# An antibody Fv against a DUF86 domain-containing protein

The target was a DUF86 domain-containing protein from Microbacteriaceae.

Target sequence: MISSPDRAERWLADLDAALTASAELVSRGREAFDGDPALPLAFEALANRVGDLSKRLVAYDGQRFHEVEFSLAAKNRDFVVHHYDRLDRETLWQTVTRSFPLLHSLVQRHRVAP

Starting heavy (HC) and light (LC) chains, each numbered sequentially: VH: QVQLQESGPGLVKPSETLSLTCTVSGGSIDISRVSWGWIRQPPGKGLEWIGSITYYGSTEYNPSLKSRVTISVDTSKNQFSLKMNSMTAADTAVYYCARIVIEFNKDILVINPDYLDYWGQGTLVTVSS VL: QSALTQPPSVSGAPGQRVAISCTGSSANIGGGNGVHWYQQLPRTAPKLLIYGNSNRPSGVPDRFSGSQSGTSASLVITGLQPEDEADYFCQSYDSRLLALVFGTGTKVTVL

Folding the sequences together gives this model.
Amino acid sequence: MISSPDRAERWLADLDAALTASAELVSRGREAFDGDPALPLAFEALANRVGDLSKRLVAYDGQRFHEVEFSLAAKNRDFVVHHYDRLDRETLWQTVTRSFPLLHSLVQRHRVAP
Amino acid sequence: QVQLQESGPGLVKPSETLSLTCTVSGGSIDISRVSWGWIRQPPGKGLEWIGSITYYGSTEYNPSLKSRVTISVDTSKNQFSLKMNSMTAADTAVYYCARIVIEFNKDILVINPDYLDYWGQGTLVTVSS
Amino acid sequence: QSALTQPPSVSGAPGQRVAISCTGSSANIGGGNGVHWYQQLPRTAPKLLIYGNSNRPSGVPDRFSGSQSGTSASLVITGLQPEDEADYFCQSYDSRLLALVFGTGTKVTVL
């Protein structure tokens, strides 16, 4: 059976797309985040998708995807699912403005040097 | 013991670009859970964070300076660098490189405290014609 | 309009106690971002003194202590010694400025 392109490479591409979308929403600024209730919901959905994709990468090849940013992103997803709590507003803002750019750079590095 | 040392010209003409390099010794720049930063201090004044970079190239810049600052890393030379365009007399300062400790929350992808545990000795950069 | 404000100077005699305030906002200290302190001796680079509000790195004497409450933090020096004469800076992260921010600095004078 001929397989599609490597699953890790597809998940890295999806992760790159999700992190790119997050960066676009971040560029609208903190005032938009505070004033538009759709933005926190969109960021939470993106954080869940980033976490799910990161969980898949770590489970697929934990030696390759050993950086703590991947496993912690996966824990964001598990924390929401198992605790049914939303990330609070300030935590979400710091995650998408500081932590997602770190993860994004790692994703780009893994896409260039598989 | 990790040591950092700034190098570069001490004099820059107005409108030109400052270029500084920080050499890391006594340890590797290629380590997780730190970033490598630039801070400046005008004579007799306070400290201003310019920006920082991880070994894998993730940058964070002070938004007040971002339009004219580029930070880069060369892990093969154990060095990181600062370029700052369009220098003016207001940019005259002692420039420090530093190691910034990044601590993540144990349960979620959030940066908890980040603080500067090792500093270079600093280099005075004067902007004058 | 600094994000973290400190008194310009404090003074005390040897053996006395001095306290240095660091006043911030909900965007930095009040948002749980931690406060760190640096000592800058004359003509030297800053040196980490306190991190994470109250932790002392190895080699920092226990006469230095830090605390945080609400949107403010404090550095306390007990048993003041002549070598403590320096500038002291607090530092945090400001989530609205998206920047590491330093306090305005406090000169400690030992009388």
């Amino acid at each position: 059976m001929i397989s599609s392109p490597d699953r890790a490479e597809r998940w890295l591409a999806d992760l790159d797309a999700a992190l790119t979308a997050s960066a676009e929403l971040v560029s609208r600024g903190r005032e938009a985040f505070d004033g538009d209730p759709a933005l926190p919901l969109a960021f939470e959905a993106l954080a869940n998708r980033v976490g799910d994709l990161s969980k898949r990468l770590v489970a697929y090849d934990g030696q390759r995807f050993h950086e703590v940013e991947f496993s912690l992103a996966a824990k964001n997803r598990d924390f929401v699912v198992h605790h049914y709590d939303r990330l609070d507003r300030e935590t979400l803002w710091q995650t998408v403005t500081r932590s997602f750019p770190l993860l994004h750079s790692l994703v780009q590095r893994h896409r260039v040097a598989p | 013991q990790v040591q950092l040392q700034e190098s570069g010209p001490g004099l820059v003409k107005p409108s030109e670009t400052l270029s500084l390099t920080c050499t890391v010794s006594g340890g590797s720049i290629d380590i997780s859970r730190v970033s490598w930063g630039w801070i400046r201090q005008p004579p007799g004044k306070g400290l201003e964070w310019i920006g920082s970079i991880t070994y894998y190239g993730s940058t964070e810049y002070n938004p007040s300076l971002k339009s004219r600052v580029t930070i880069s890393v060369d892990t093969s030379k154990n060095q990181f660098s600062l370029k700052m365009n369009s220098m003016t007399a207001a940019d005259t300062a002692v420039y420090y490189c530093a190691r910034i400790v990044i601590e993540f929350n144990k349960d979620i992808l959030v940066i908890n405290p980040d603080y500067l545990d090792y500093w270079g000795q600093g280099t005075l950069v004067t902007v004058s014609s | 309009q600094s994000a973290l404000t400190q008194p310009p100077s404090v003074s005390g005699a040897p053996g006395q106690r001095v306290a240095i305030s660091c006043t911030g906002s909900s965007a930095n200290i009040g948002g749980g971002n931690g406060v760190h302190w640096y000592q800058q001796l004359p003509r030297t680079a800053p040196k980490l003194l306190i991190y994470g509000n109250s932790n002392r790195p190895s080699g920092v004497p226990d006469r230095f202590s830090g605390s945080q409450s609400g949107t403010s933090a404090s550095l306390v020096i007990t048993g003041l010694q002549p070598e403590d004469e320096a500038d002291y800076f607090c530092q945090s992260y400001d989530s609205r400025l998206l920047a590491l921010v330093f306090g305005t600095g406090t000169k400690v004078t030992v009388l």

All structures and binding effects described here were computed, and none was measured.

## The heavy-chain loops

The mutant HC R33L+Y56T+D114S was a poorer predicted binder than the starting design. HC Y56, in CDR-H2, had hydrogen-bonded to target E69 and lain against L102, S105, L106 and R109, whereas threonine only formed hydrogen bonds with S105. HC S114 reduced a salt bridge with target R98 to a hydrogen bond, and HC L33 scarcely reached target V68. Lost aromatic coverage and charge pairing may both have contributed.

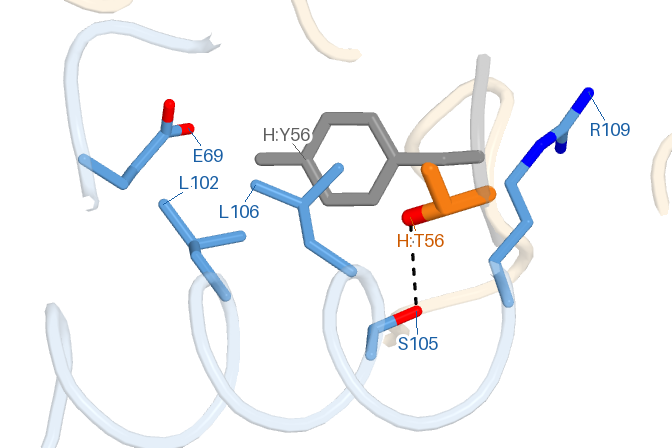
HC Y56T beside target E69, L102, S105, L106 and R109, with the old side chain gray, the new one orange and target residues blue. In every panel, a dashed line is a polar contact in that particular model; the description keeps to bonds found in a majority of the models.

HC E60Q+L109F was a better predicted binder and became the running best. In CDR-H3, HC L109 had sat among target E69, L72, A73, S99 and F100, its backbone hydrogen-bonded to N76, T95 and S99. Phenylalanine preserved all this and extended the packing to N76, T95 and L103, suggesting that it filled a partly hydrophobic pocket more completely. HC Q60 gave up a salt bridge to target R98, which the pair could evidently spare.

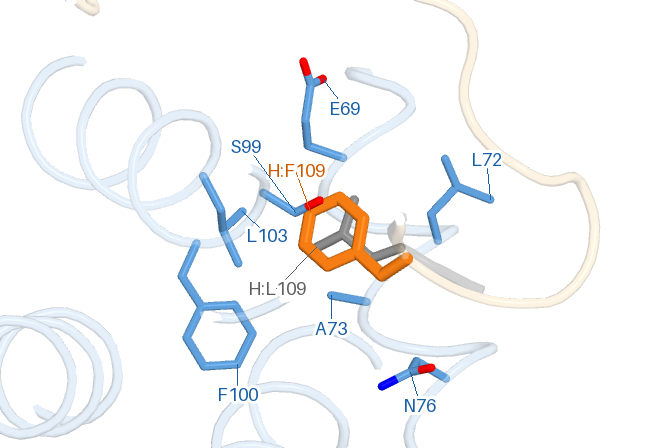
HC L109F among target E69, L72, A73, N76, S99, F100 and L103.

With HC Y56W+Q60Y+V110N and LC R96Q, the Fv was a far poorer predicted binder than the running best. It could not be placed reliably, so its contacts were unknown. Tryptophan lacks the hydroxyl of HC Y56, and glutamine cannot reproduce the salt bridge from LC R96 to target D34, but neither explanation could be confirmed.

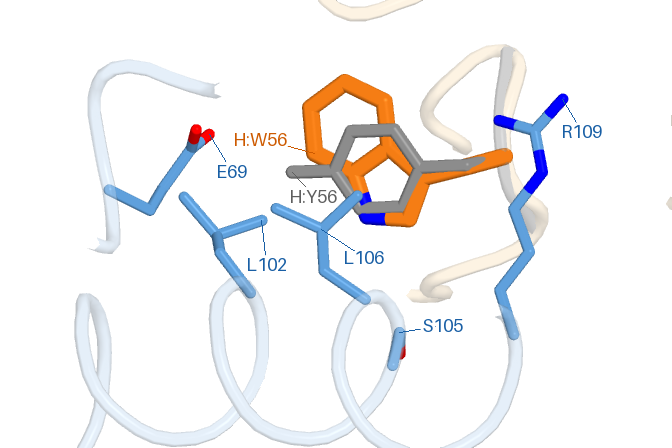
HC Y56W, laid onto the earlier design's pose, with target E69, L102, S105, L106 and R109.

## CDR-L3 and CDR-H2

LC G34S+R96Y+L100F gave a better predicted binder, the new running best. LC R96, in CDR-L3, had paired with target D34 while lying close to the like-charged R30. Tyrosine hydrogen-bonded to both and rested against R30, plausibly relieving repulsion. LC S34 made no lasting contact and LC F100 only grazed target R98, although indirect contributions could not be excluded.

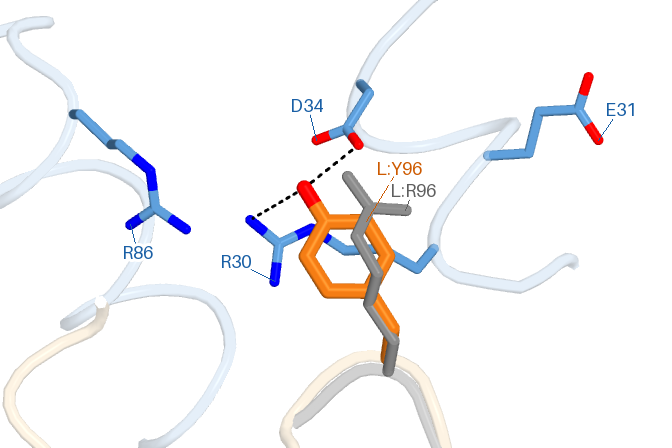
LC R96Y with target R30, E31, D34 and R86.

A far poorer predicted binder resulted from HC Y56K+S58N with LC Y93I, for which no dependable pose emerged. The mutations removed the HC tyrosine covering target L102 and L106, the serine hydrogen-bonded to target S105 and the P101 backbone, and the LC ring against target R98. Lysine may also have been ill-suited to the neighborhood of target R109.

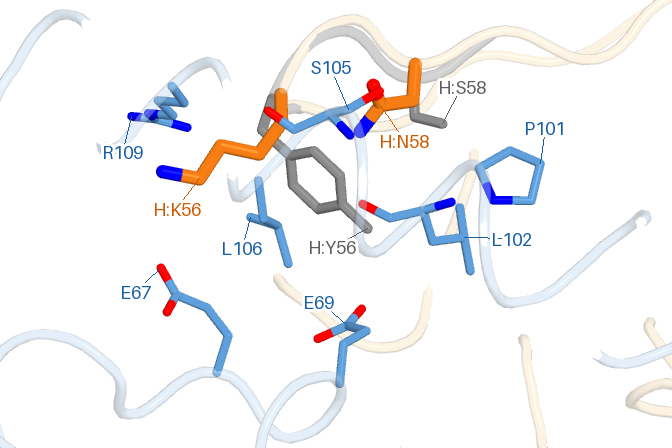
HC Y56K and S58N, laid onto the earlier design's pose, with target E67, E69, P101, L102, S105, L106 and R109.

## CDR-H3 and the neighboring loops

HC Y55F+F104L with LC N33S+Y93W was also a far poorer predicted binder. HC F104 had spanned target V68, E69, L72 and L102, but leucine reached only E69 and L72. LC S33 lost the hydrogen bond to target Q94, while LC W93 still met R98 and HC F55 remained peripheral. The smaller hydrophobic footprint and missing bond were plausible causes.

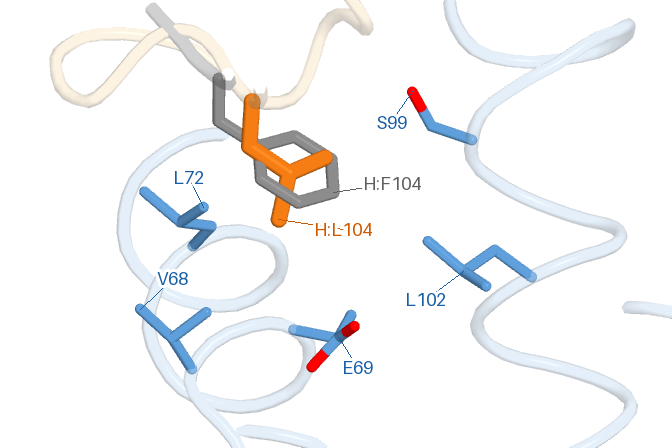
HC F104L with target V68, E69, L72, S99 and L102.

Combining HC Y56N+F104H with LC Y93E+S95Q produced a far poorer predicted binder whose placement was uncertain. Aromatic residues that had covered target leucines and R98 gave way to more polar ones. LC S95, which had hydrogen-bonded to target R30 and E90, was replaced as well, so no single cause could be assigned.

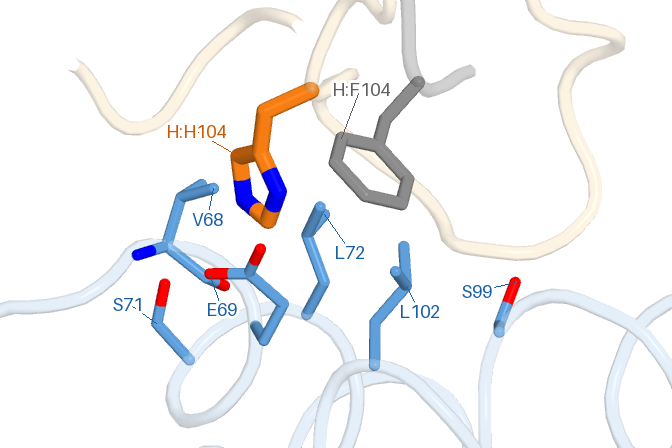
HC F104H, laid onto the earlier design's pose, with target V68, E69, S71, L72, S99 and L102.

Predicted binding was essentially unchanged by HC R33L+S58A+D107G, and the running best was retained. HC A58 still touched target L102 but lost the serine's hydrogen bonds to P101 and S105. HC L33 and G107 made only glancing contacts, while HC Y55 came to rest on target R109. The serine's bonds therefore seemed dispensable in this combination.

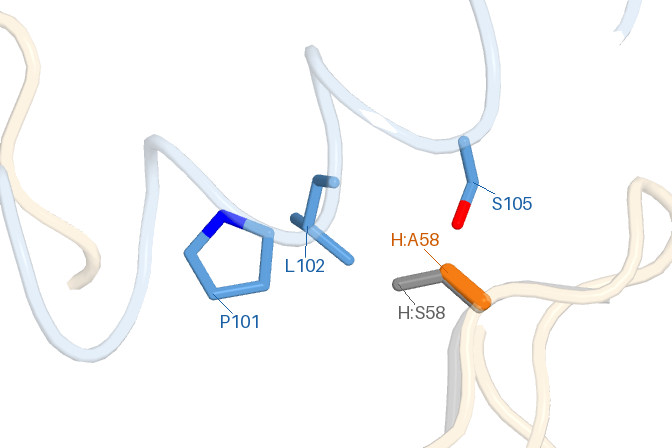
HC S58A with target P101, L102 and S105.

HC Y55T+G57Q with LC G31E made a poorer predicted binder. In CDR-L1, where glycine had hardly met the target, LC E31 gained a salt bridge to target R30 and a backbone hydrogen bond to Q94, but lay against the like-charged E90. In CDR-H2, HC T55 lost touch with the target and S58 lost its contacts. Either the repulsion or the disturbed loop could have outweighed the gains.

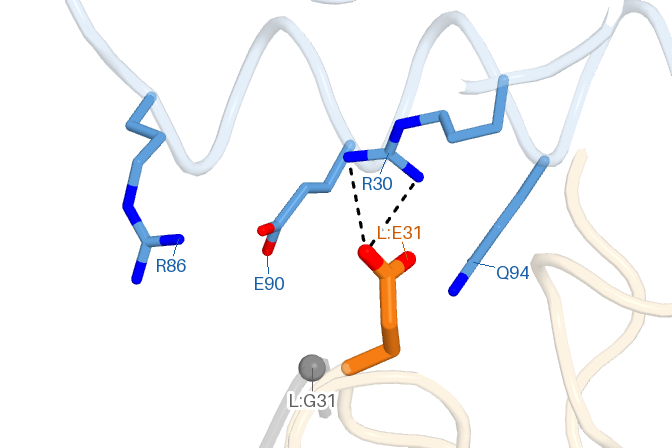
LC G31E with target R30, R86, E90 and Q94.

The mutant carrying HC Q60L+F104L and LC S95A was a far poorer predicted binder. HC L104 again failed to reach target V68 and L102, and HC L60 made no stable contact. LC A95 kept the backbone hydrogen bond to target W93 but, lacking a hydroxyl, lost those to R30 and E90. Both chains thus gave up potentially useful contacts.

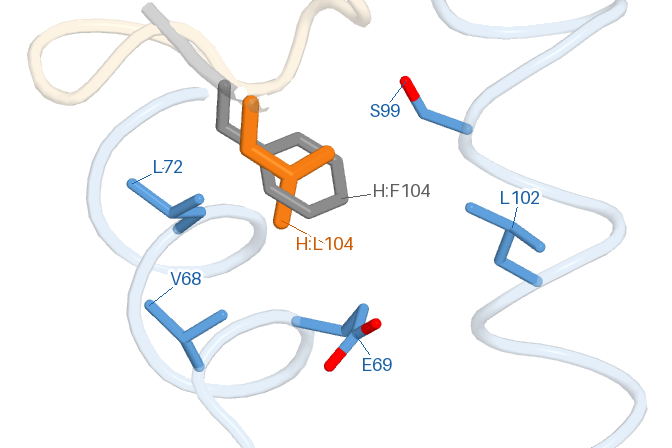
HC F104L beside target V68, E69, L72, S99 and L102.

## The central pocket and its rim

HC F109Y with LC Y93G+S95R+L98V yielded a far poorer predicted binder without a trustworthy pose. Tyrosine added a hydroxyl to a closely enclosed ring, which may have been hard to accommodate. The LC mutations also removed the ring against target R98, placed a positive charge near R30 and shortened the leucine lying on W93 and T97.

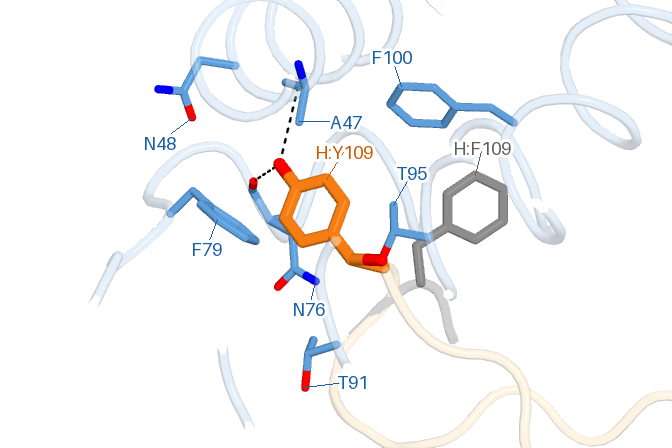
HC F109Y with target A47, N48, N76, F79, T91, T95 and F100.

HC I102L+I108L+P113S with LC F100Y proved a better predicted binder and was carried forward. HC I108 had by then only skimmed the target, whereas leucine settled against target F79 and L87, a hydrophobic patch suited to its shape. The hydroxyl of LC Y100 allowed a new hydrogen bond to target R98. HC L102 and S113 made little or no contact. These gains probably mattered, since the mutant improved even though HC F104 withdrew from target V68 and E69.

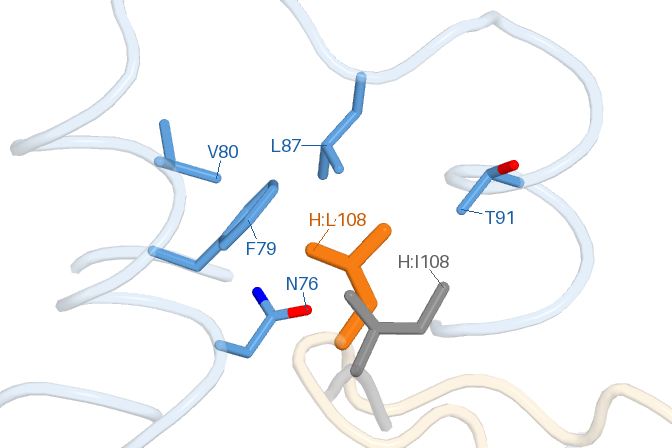
HC I108L with target N76, F79, V80, L87 and T91.

Against this running best, HC F109T with LC L98F was a far poorer predicted binder. HC T109 held none of the pocket contacts, including the backbone hydrogen bonds. The pose shifted, and HC I111 and LC Y93 left target R98. Because LC F98 still lay on target W93 and T97, the vacated pocket was the likelier cause.

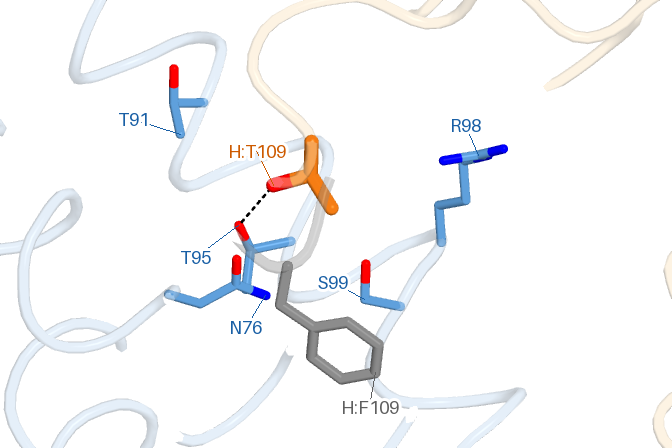
HC F109T, with the old binder laid onto the new pose, near target N76, T91, T95, R98 and S99.

## Aromatic side chains and the interface edges

HC Y56N+F104V was likewise a far poorer predicted binder. HC N56 hydrogen-bonded to target S105 and Q108 but abandoned E69, L102, L106 and R109, and HC V104 only brushed L72. New salt bridges, from HC D30 to target R109 and HC R33 to target E69, apparently could not replace the rings.

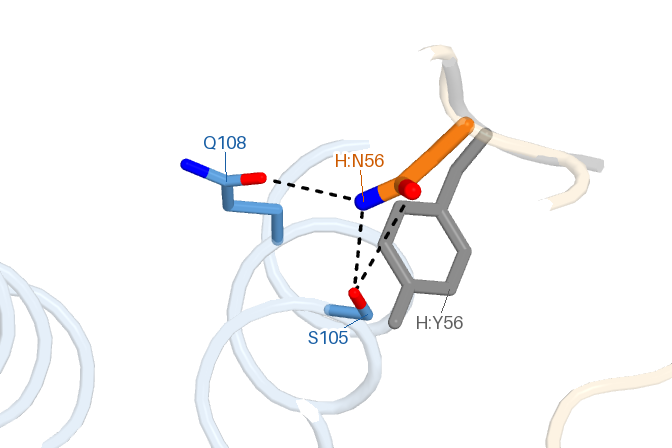
HC Y56N, with the old binder laid onto the new pose, near target S105 and Q108.

Introducing HC R33Y+L108S+F109Y and LC S95I gave a far poorer predicted binder. HC Y109 lost the pocket and merely grazed target T91, consistent with a poor fit for the hydroxyl. HC S108 kept target F79 but lost L87, and LC I95 could not hydrogen-bond to target R30 or E90. HC Y33 maintained the contact with target V68.

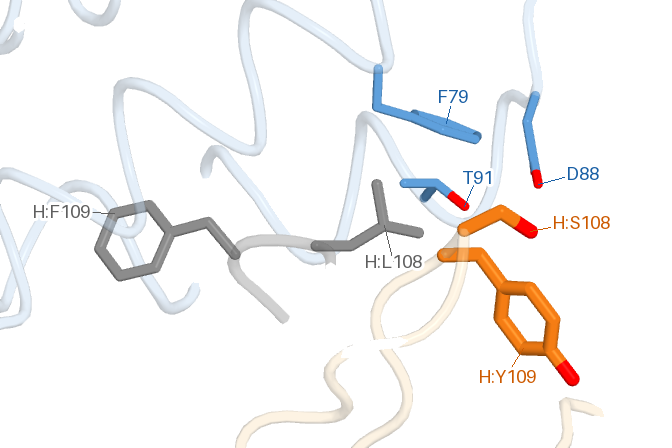
HC F109Y and L108S, with the old binder laid onto the new pose, near target F79, D88 and T91.

HC R33L+L108I with LC Y96R was a comparable predicted binder and did not displace the running best. HC L33 still touched target V68, and HC I108 kept target F79 while exchanging L87 for T91. LC R96 restored both the salt bridge to target D34 and the like-charge approach to R30. This cautioned against crediting the earlier gains to HC L108 or LC Y96 alone.

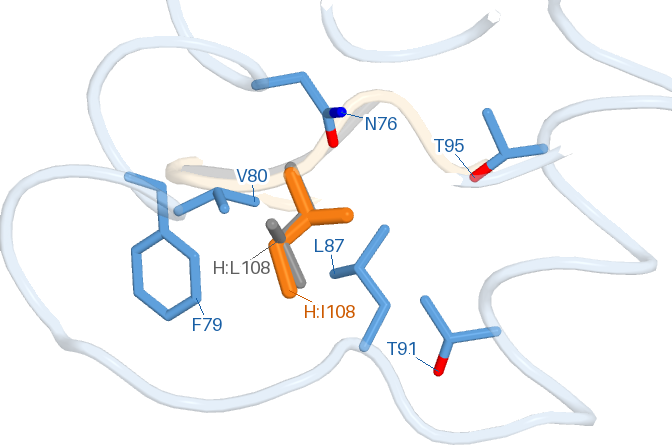
HC L108I with target N76, F79, V80, L87, T91 and T95.

## The resulting interface

The best design carried HC E60Q+I102L+I108L+L109F+P113S and LC G34S+R96Y+L100Y. It was a far better predicted binder than the starting Fv, with a confidently modelled interface.

Its sequences were: VH: QVQLQESGPGLVKPSETLSLTCTVSGGSIDISRVSWGWIRQPPGKGLEWIGSITYYGSTQYNPSLKSRVTISVDTSKNQFSLKMNSMTAADTAVYYCARIVLEFNKDLFVINSDYLDYWGQGTLVTVSS VL: QSALTQPPSVSGAPGQRVAISCTGSSANIGGGNSVHWYQQLPRTAPKLLIYGNSNRPSGVPDRFSGSQSGTSASLVITGLQPEDEADYFCQSYDSYLLAYVFGTGTKVTVL

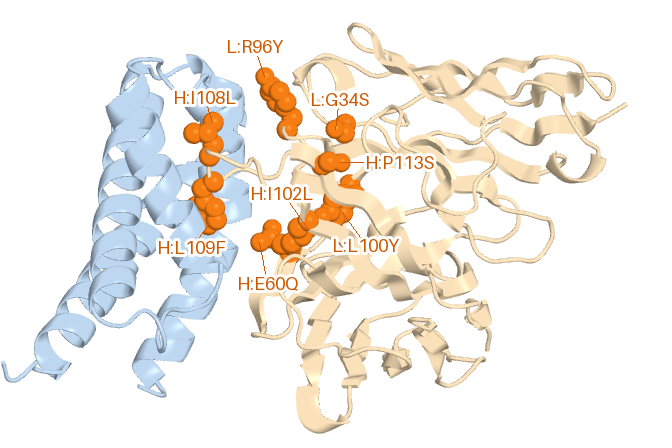
The final complex, with the target pale blue, the binder pale orange and side chains that differ from the start as orange spheres.

Because mutations always came in groups, preferences at single positions remained inferences. The predictions favored phenylalanine at HC 109, filling the pocket around target L72, A73, F100 and L103 while its backbone bonded to N76, T95 and S99. They also favored tyrosine at HC 56, bonded to target E69 and covering L102, L106 and R109, phenylalanine at HC 104 against target L72, and leucine or isoleucine at HC 108 against target F79.

Target R98 was best served by a salt bridge from HC D114, packing from HC I111 and LC Y93, and a hydrogen bond from LC Y100. A small hydroxyl-bearing residue suited LC 95, between target R30 and E90, while LC 96 accepted tyrosine or arginine and HC 33 and 58 allowed some variation. The predictions argued against threonine or tyrosine at HC 109, replacing the rings at HC 56, HC 104 or LC 93, and trading close hydrophobic packing for peripheral salt bridges.